A nanobody against the XisI protein of Runella

The target, XisI protein from Runella: MEKLKQYQTILCELVENFAQTPFSVQPNLENQAITDTVHNHFQVVTLGWENNKFVFETVLHFDIKDGKIWIQQNWTDILIDEELIRRGVNKEDIILGFLPPYAREYAQLTA

The starting nanobody, numbered sequentially along its chain: QVQLQESGGGLVQPGGSLRLSCAASGTTVSDSALGWYRQAPGKERELVASITPRSLTKYAESVEGRFTISRDNVKNTLYLQMNSLKPEDTAMYYCRDFQLQSWGQGTQVTVSS

Computed backbone of the complex, before any changes:
């Protein structure tokens, strides 16, 4: 219970802080934080117009499953694994969901 | 195993141009969020440019309008076209896959008269 609330708080703060970062060069783009603490989905989407093209893409997505944080997508320059650890996430609780099942556990990759 | 190999660095005069290349293996550049970083001596590594699989690009303010990131999906290669080079662009340049946390070896760019 306490760890779940801690991880929810960390993820909410992370995605909200990222979404508040303005686009200095691309003023028609914005980031939107979308959080669901009931089902434990946390994401940022980037959307808007750039060079006559409509952009709509998920750039960050996390889930909490069974006490672990799943990084499902990171298309940003953030070192997400290091940032989560800095904010207090145990490295054994980090799962790289975008990797094949046999290679997902972050702690094994950094040992 | 993902491997990234940078090339194209060198010595150039101010105002000159270079094109850096990052050849990738073990990953597909069309499906990856990729970036170029640089590190000057005594400084931290900084993001210079990035590109997503759907071709959303981002640039550091210091290089906006002078540098262009692109990729060639046939050659599986990421590029950085650097124009109007300045002495402050002098650094070791690295390419990186954001999800796989993979870095290349780096290629040196030196801008001096």
């Amino acid at each position: 219970m306490e760890k779940l609330k801690q991880y929810q708080t960390i993820l909410c703060e992370l995605v909200e802080n990222f979404a508040q970062t303005p686009f200095s060069v691309q003023p028609n783009l914005e980031n939107q934080a979308i959080t669901d603490t009931v089902h434990n989905h946390f994401q940022v989407v980037t959307l808007g117009w750039e060079n006559n093209k409509f952009v709509f893409e998920t750039v960050l997505h996390f889930d909490i499953k069974d006490g672990k944080i799943w990084i499902q997508q990171n298309w940003t320059d953030i070192l997400i694994d290091e940032e989560l650890i800095r904010r207090g996430v145990n490295k054994e609780d980090i799962i790289l969901g975008f990797l094949p099942p046999y290679a997902r556990e972050y702690a094994q990759l950094t040992a | 195993q993902v491997q990234l190999q940078e090339s194209g660095g060198g010595l150039v005069q101010p105002g000159g141009s270079l094109r850096l290349s990052c050849a990738a293996s073990g990953t597909t550049v069309s499906d990856s969020a990729l970036g170029w970083y640089r590190q000057a001596p005594g400084k931290e590594r900084e993001l210079v440019a990035s590109i997503t699989p759907r071709s959303l690009t981002k640039y550091a303010e210091s290089v906006e309008g002078r540098f262009t990131i692109s990729r060639d999906n046939v050659k599986n290669t990421l590029y950085l076209q650097m124009n109007s080079l300045k002495p402050e662009d002098t650094a070791m340049y690295y390419c990186r896959d954001f999800q796989l946390q993979s870095w290349g070896q780096g290629t040196q760019v030196t801008v001096s008269s």

All structures and outcomes here came from a predictive model, not from measurement.

The first mutant changed L to E at position 56, in CDR2, and by the model it was less likely to bind than the starting design, which remained the reference. L56 had rested against the target's T46 and E57, whereas the mutant could not be placed reliably. A carboxylate was probably a poor substitute here, giving up nonpolar contact and bringing negative charge close to the target's E57.

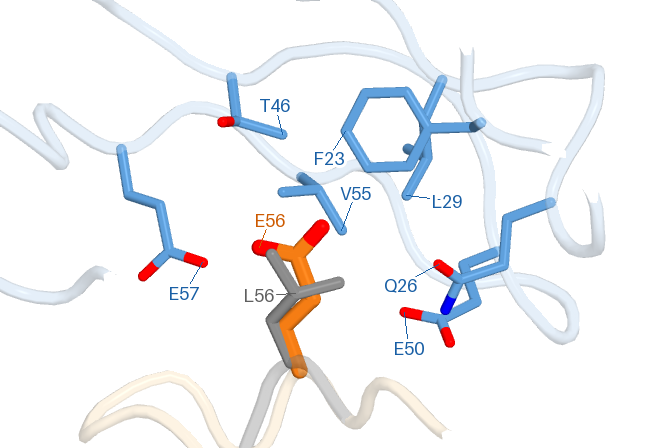
L to E at position 56, overlaid on the earlier pose, with the old side chain gray, the new one orange and target residues, including T46 and E57, blue. Throughout, dashed lines are the polar contacts of just the one model drawn; only those that persist from model to model count as bonds in the text.

P to L at position 53, also in CDR2, lowered the predicted likelihood of binding and was dropped. The proline had lain against the target's W75, and with leucine the model found no dependable arrangement. Proline both restrains a loop and stacks well on aromatic rings, and either property may have been missed.

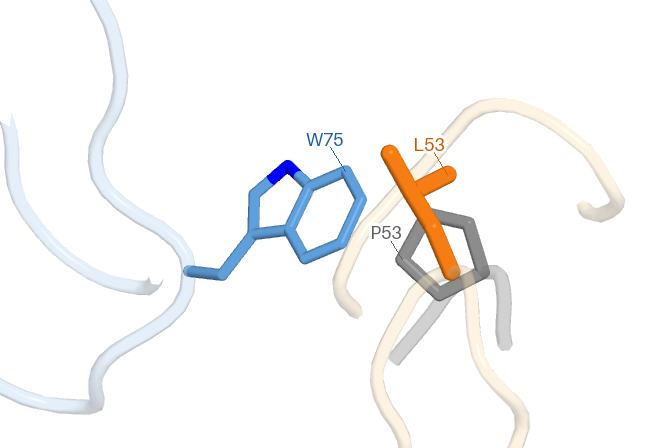
P to L at position 53, overlaid on the earlier pose, with the target's W75.

The next mutant combined T to I at position 57, in CDR2, with F to L at position 98, in CDR3. The model judged it more likely to bind, and it became the reference. Isoleucine kept the backbone hydrogen bond that threonine had made to the target's Q26. Leucine still touched the target's T76 but no longer reached D77, as phenylalanine had. No new contact explained the gain, and neither mutation could be credited alone.

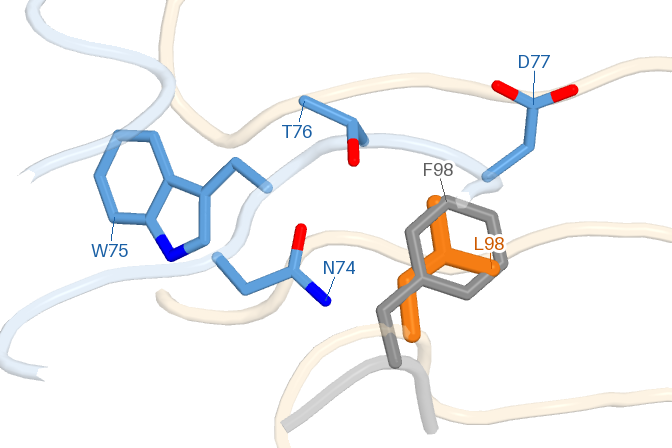
F to L at position 98, with the target's W75, T76 and D77.

R to Q at position 96 and L to N at position 98, both in CDR3, together made predicted binding far less likely, and neither was kept. R96 had only grazed the target's D77 and L79, while L98 had leaned on T76. The mutant's position was uncertain. Losing a positive charge near an aspartate could have mattered, as could losing a nonpolar contact.

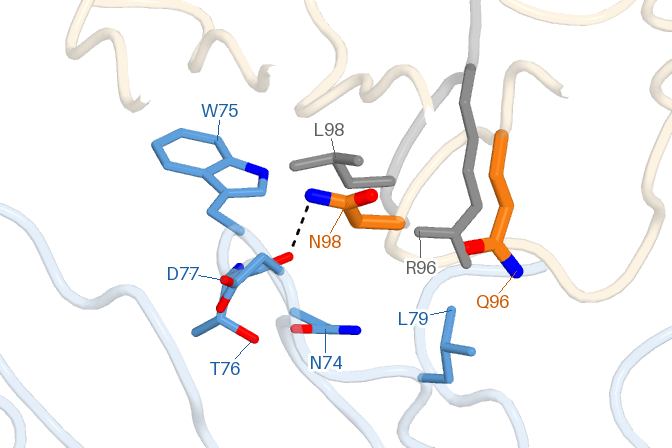
R to Q at position 96 and L to N at position 98, with the target's T76, D77 and L79.

With R to A at position 54, in CDR2, the nanobody was far more likely to bind, by the model, and this mutant became the reference. Arginine might have seemed a natural partner for the target's E57, but it had lain against that residue without forming a salt bridge. Alanine kept the contact and added a hydrogen bond from its backbone, although the binder's T52 no longer packed against E57. The small side chain probably let the main chain settle against the glutamate.

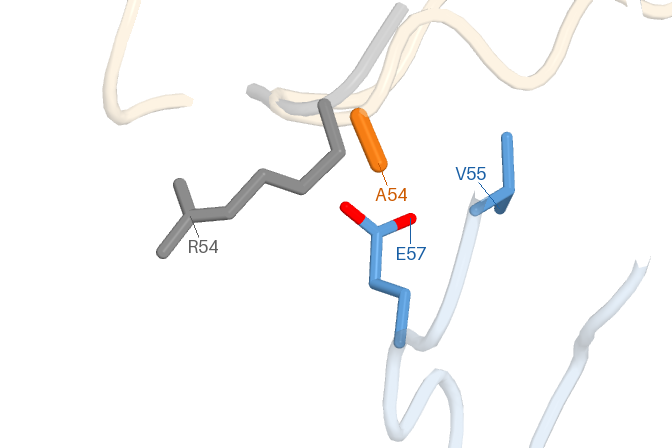
R to A at position 54, with the target's V55 and E57.

L to N at position 98 was then tried alone. Binding became far less likely in the model, so leucine stayed. Asparagine still touched the target's T76 and even added a hydrogen bond to its backbone. That bond may not have repaid the cost of stripping water from an amide, which suggested that the site preferred a nonpolar side chain.

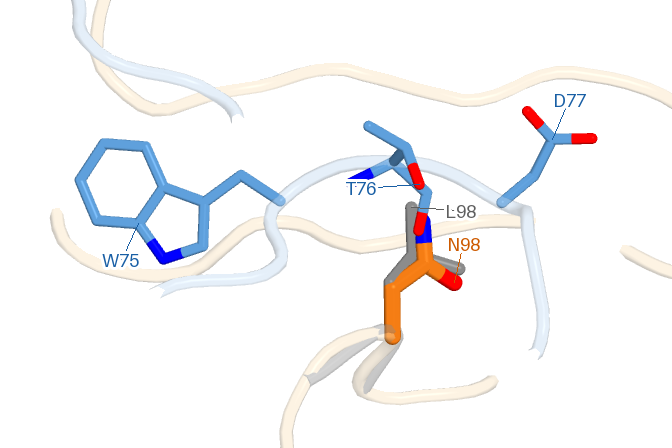
L to N at position 98, with the target's W75, T76 and D77.

A mutant carrying P to K at position 53 and S to N at position 55 was predicted to be much less likely to bind, and was set aside. In the reference, P53 met the target's W75 and the backbone of S55 hydrogen-bonded to Q26. No reliable complex emerged for the mutant. Losing proline again was a plausible cause, but the share of each mutation was unknown.

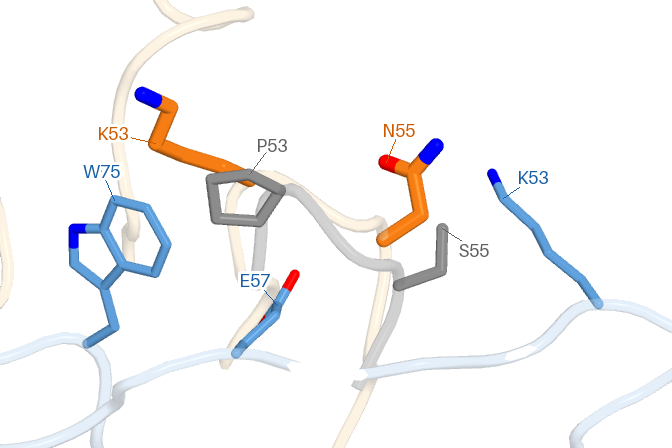
P to K at position 53 and S to N at position 55, with the target's K53, E57 and W75.

Changing A to N at position 54 sharply reduced the modelled likelihood of binding, and alanine was retained. Asparagine formed a hydrogen bond to the target's E57, but alanine's backbone bond and packing there were gone. Elsewhere, the binder's Y37 gained a hydrogen bond to the backbone of the target's D77, and the binder's T52 came to rest on E57 and W75, while its E64 lost a hydrogen bond to the target's S24. Both arginine and asparagine had now fared worse than alanine, and both lacked its backbone bond, suggesting that this close approach mattered more than a polar side chain.

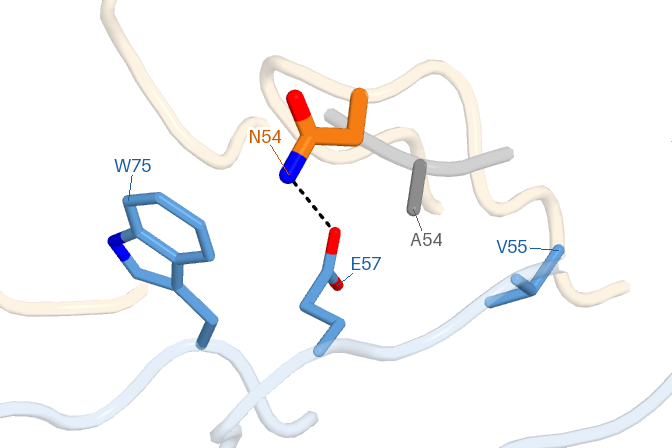
A to N at position 54, with the target's V55, E57 and W75.

L to D at position 56 left the nanobody far less likely to bind, by the model, and the reference stood. Leucine had been in contact with the target's T46, whereas the aspartate mutant had no trustworthy placement. As with glutamate, the likely trouble was a negative charge in partly nonpolar surroundings near the target's E57.

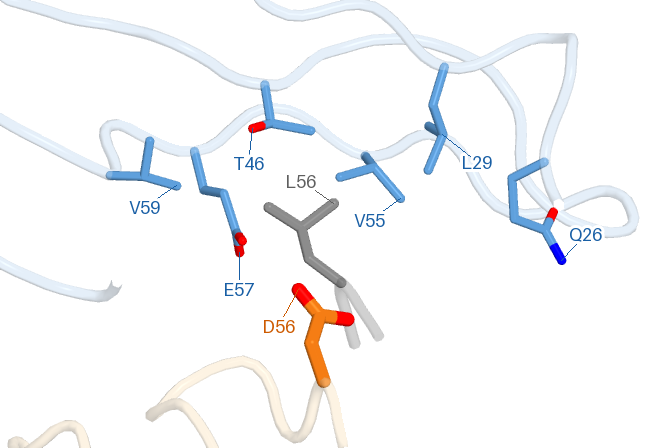
L to D at position 56, with the target's L29, T46, V55 and E57.

The next mutant paired L to F at position 56 with K to L at position 58, both in CDR2. The model rated it much less likely to bind, and it was discarded. Phenylalanine traded leucine's contact with the target's T46 for contacts with F23 and L29. At position 58, lysine's salt bridge to the target's D77 disappeared, and leucine found no lasting partner. The lost charge pair was a reasonable suspect, though the ring may also have been too bulky.

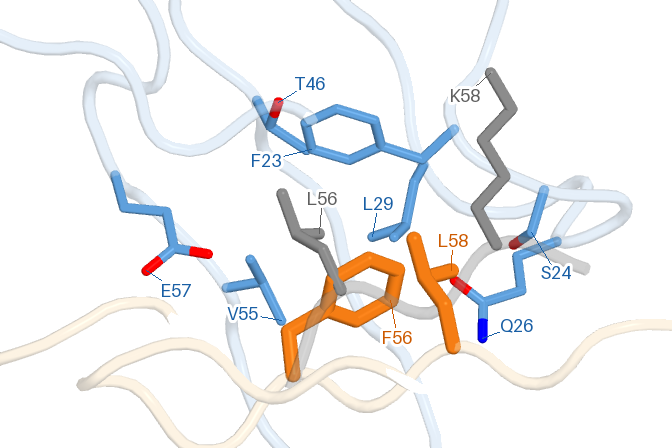
L to F at position 56 and K to L at position 58, with the target's F23, L29 and T46.

For T to N at position 52, in CDR2, the predicted chance of binding fell steeply, and threonine stayed. Its hydrogen bond to the target's E57 was replaced by one from asparagine to the backbone of W75, along with packing on that residue. The binder also lost the backbone bond from A54 to E57, the contact of E64 with the target's V25, and that of Q99 with W75. The short hydroxyl side chain appeared to hold CDR2 in a position on which other contacts depended.

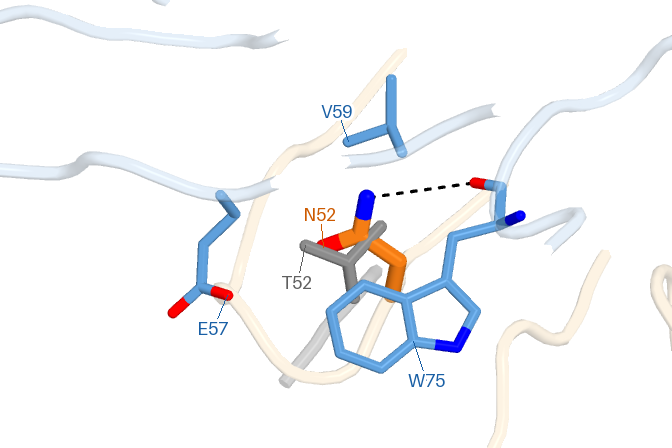
T to N at position 52, with the target's E57, V59 and W75.

A to R at position 33, in CDR1, came with Y to T at position 59, in CDR2. This mutant was far less likely to bind, by the model, and went no further. A33 had sat against the target's W75 and Y59 against V25, but the new complex was too uncertain to read. Arginine might have crowded the tryptophan, or threonine might have fallen short of the valine.

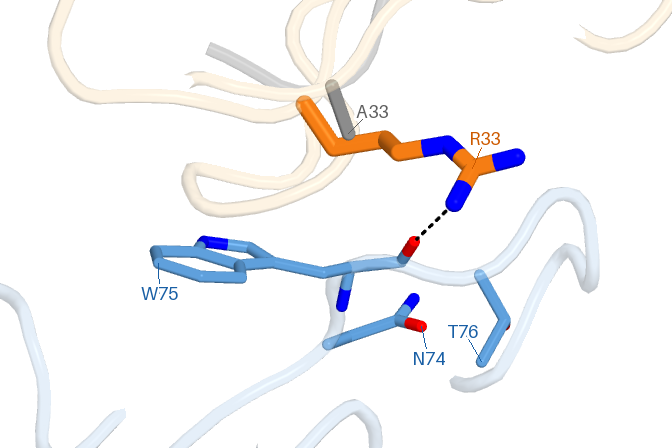
A to R at position 33, with the target's N74, W75 and T76.

Q to F at both positions 99 and 101, in CDR3, also made binding much less likely in the model, and the reference was unchanged. Q99 had hydrogen-bonded to the backbone of the target's N74 and lain against its W75 and F98, while Q101 had hydrogen-bonded to its D81. The model could not settle on a placement for the mutant. Phenylalanine side chains cannot make those bonds and are bulkier, though the two sites could not be judged separately.

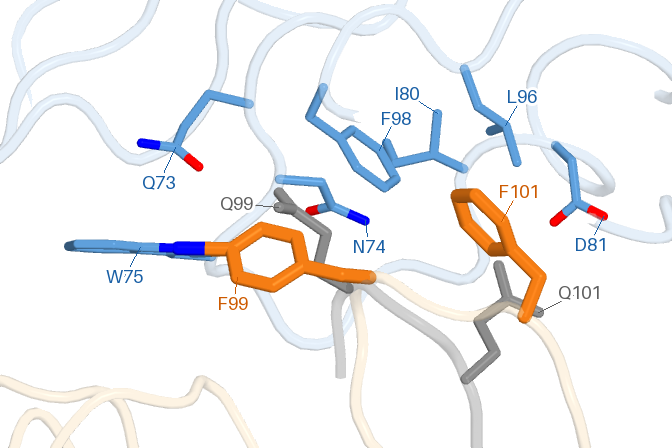
Q to F at positions 99 and 101, with the target's N74, W75, D81 and F98.

I to L at position 57, together with Q to S at position 99, gave a mutant predicted to be less likely to bind, and it was not adopted. Leucine kept the backbone bond to the target's Q26 and added packing against it. Serine preserved the bond to the target's N74 backbone and the contact with its F98, but did not reach W75. The binder's L100 also lost touch with the target's F98. Thinner packing around these aromatic residues could have explained the decline, although the leucine could not be excluded.

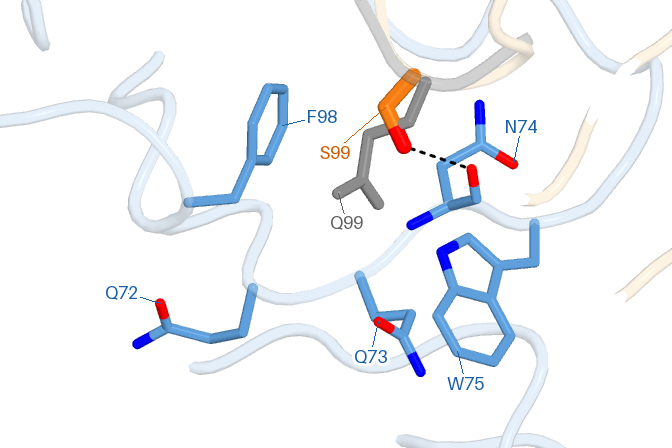
Q to S at position 99, with the target's N74, W75 and F98.

L to V at position 56 made the nanobody more likely to bind, by the model, and the mutant became the reference. Leucine had touched only the target's T46, whereas valine met F23 and L29 as well. Acidic residues had fared poorly here, and phenylalanine had reached F23 and L29 only while losing T46. A compact, branched, nonpolar side chain seemed to fit among all three.

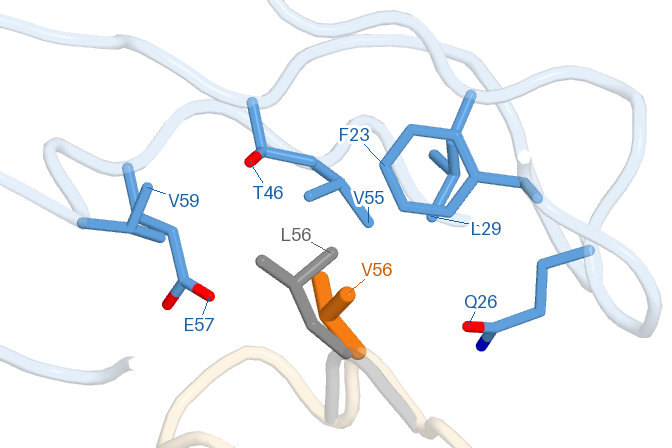
L to V at position 56, with the target's F23, L29 and T46.

P to W at position 53 was far less likely to bind, according to the model, and proline remained. Its contact with the target's W75 gave way to a complex that could not be modelled with confidence. Every mutant lacking this proline had behaved that way, which pointed to a need for its small ring or its restraint on the loop.

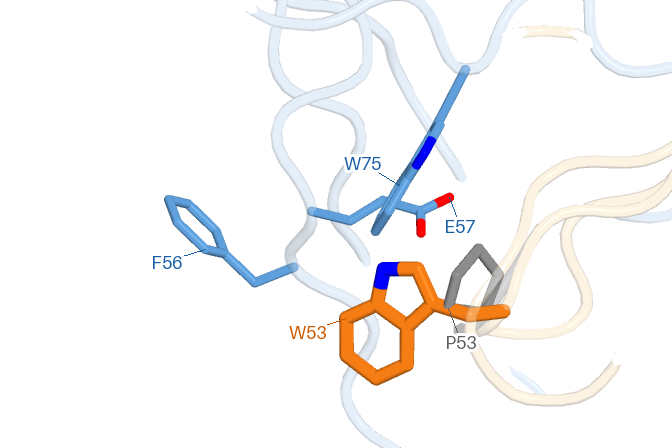
P to W at position 53, with the target's F56, E57 and W75.

The best design overall carried R to A at position 54, L to V at position 56, T to I at position 57 and F to L at position 98. By the model it was far more likely to bind than the starting nanobody, and its interface was predicted with confidence.

Its sequence: QVQLQESGGGLVQPGGSLRLSCAASGTTVSDSALGWYRQAPGKERELVASITPASVIKYAESVEGRFTISRDNVKNTLYLQMNSLKPEDTAMYYCRDLQLQSWGQGTQVTVSS

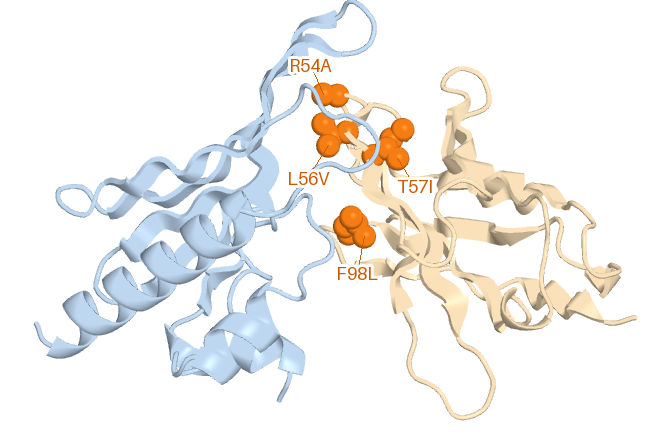
The whole final complex, with the target pale blue, the binder pale orange and the side chains that differ from the start as orange spheres.

Against this target, the predictions favored a compact CDR2. It had threonine at position 52 and alanine at 54 hydrogen-bonding to the target's E57, proline at 53 against W75, and valine at 56 among F23, L29 and T46. The backbone at binder positions 55 and 57 bonded to the target's Q26. In CDR3, the model preferred nonpolar leucine to asparagine at position 98, beside the target's T76. Several other binder residues seemed worth keeping, though they were changed only in pairs: A33 against W75, K58 paired with D77, Y59 against V25, and glutamines at 99 and 101 bonding to the N74 backbone and D81. The predictions disfavored acids at position 56, replacement of proline at 53, arginine at 54, and asparagine at 52, 54 or 98, where a new hydrogen bond did not make up for what was lost.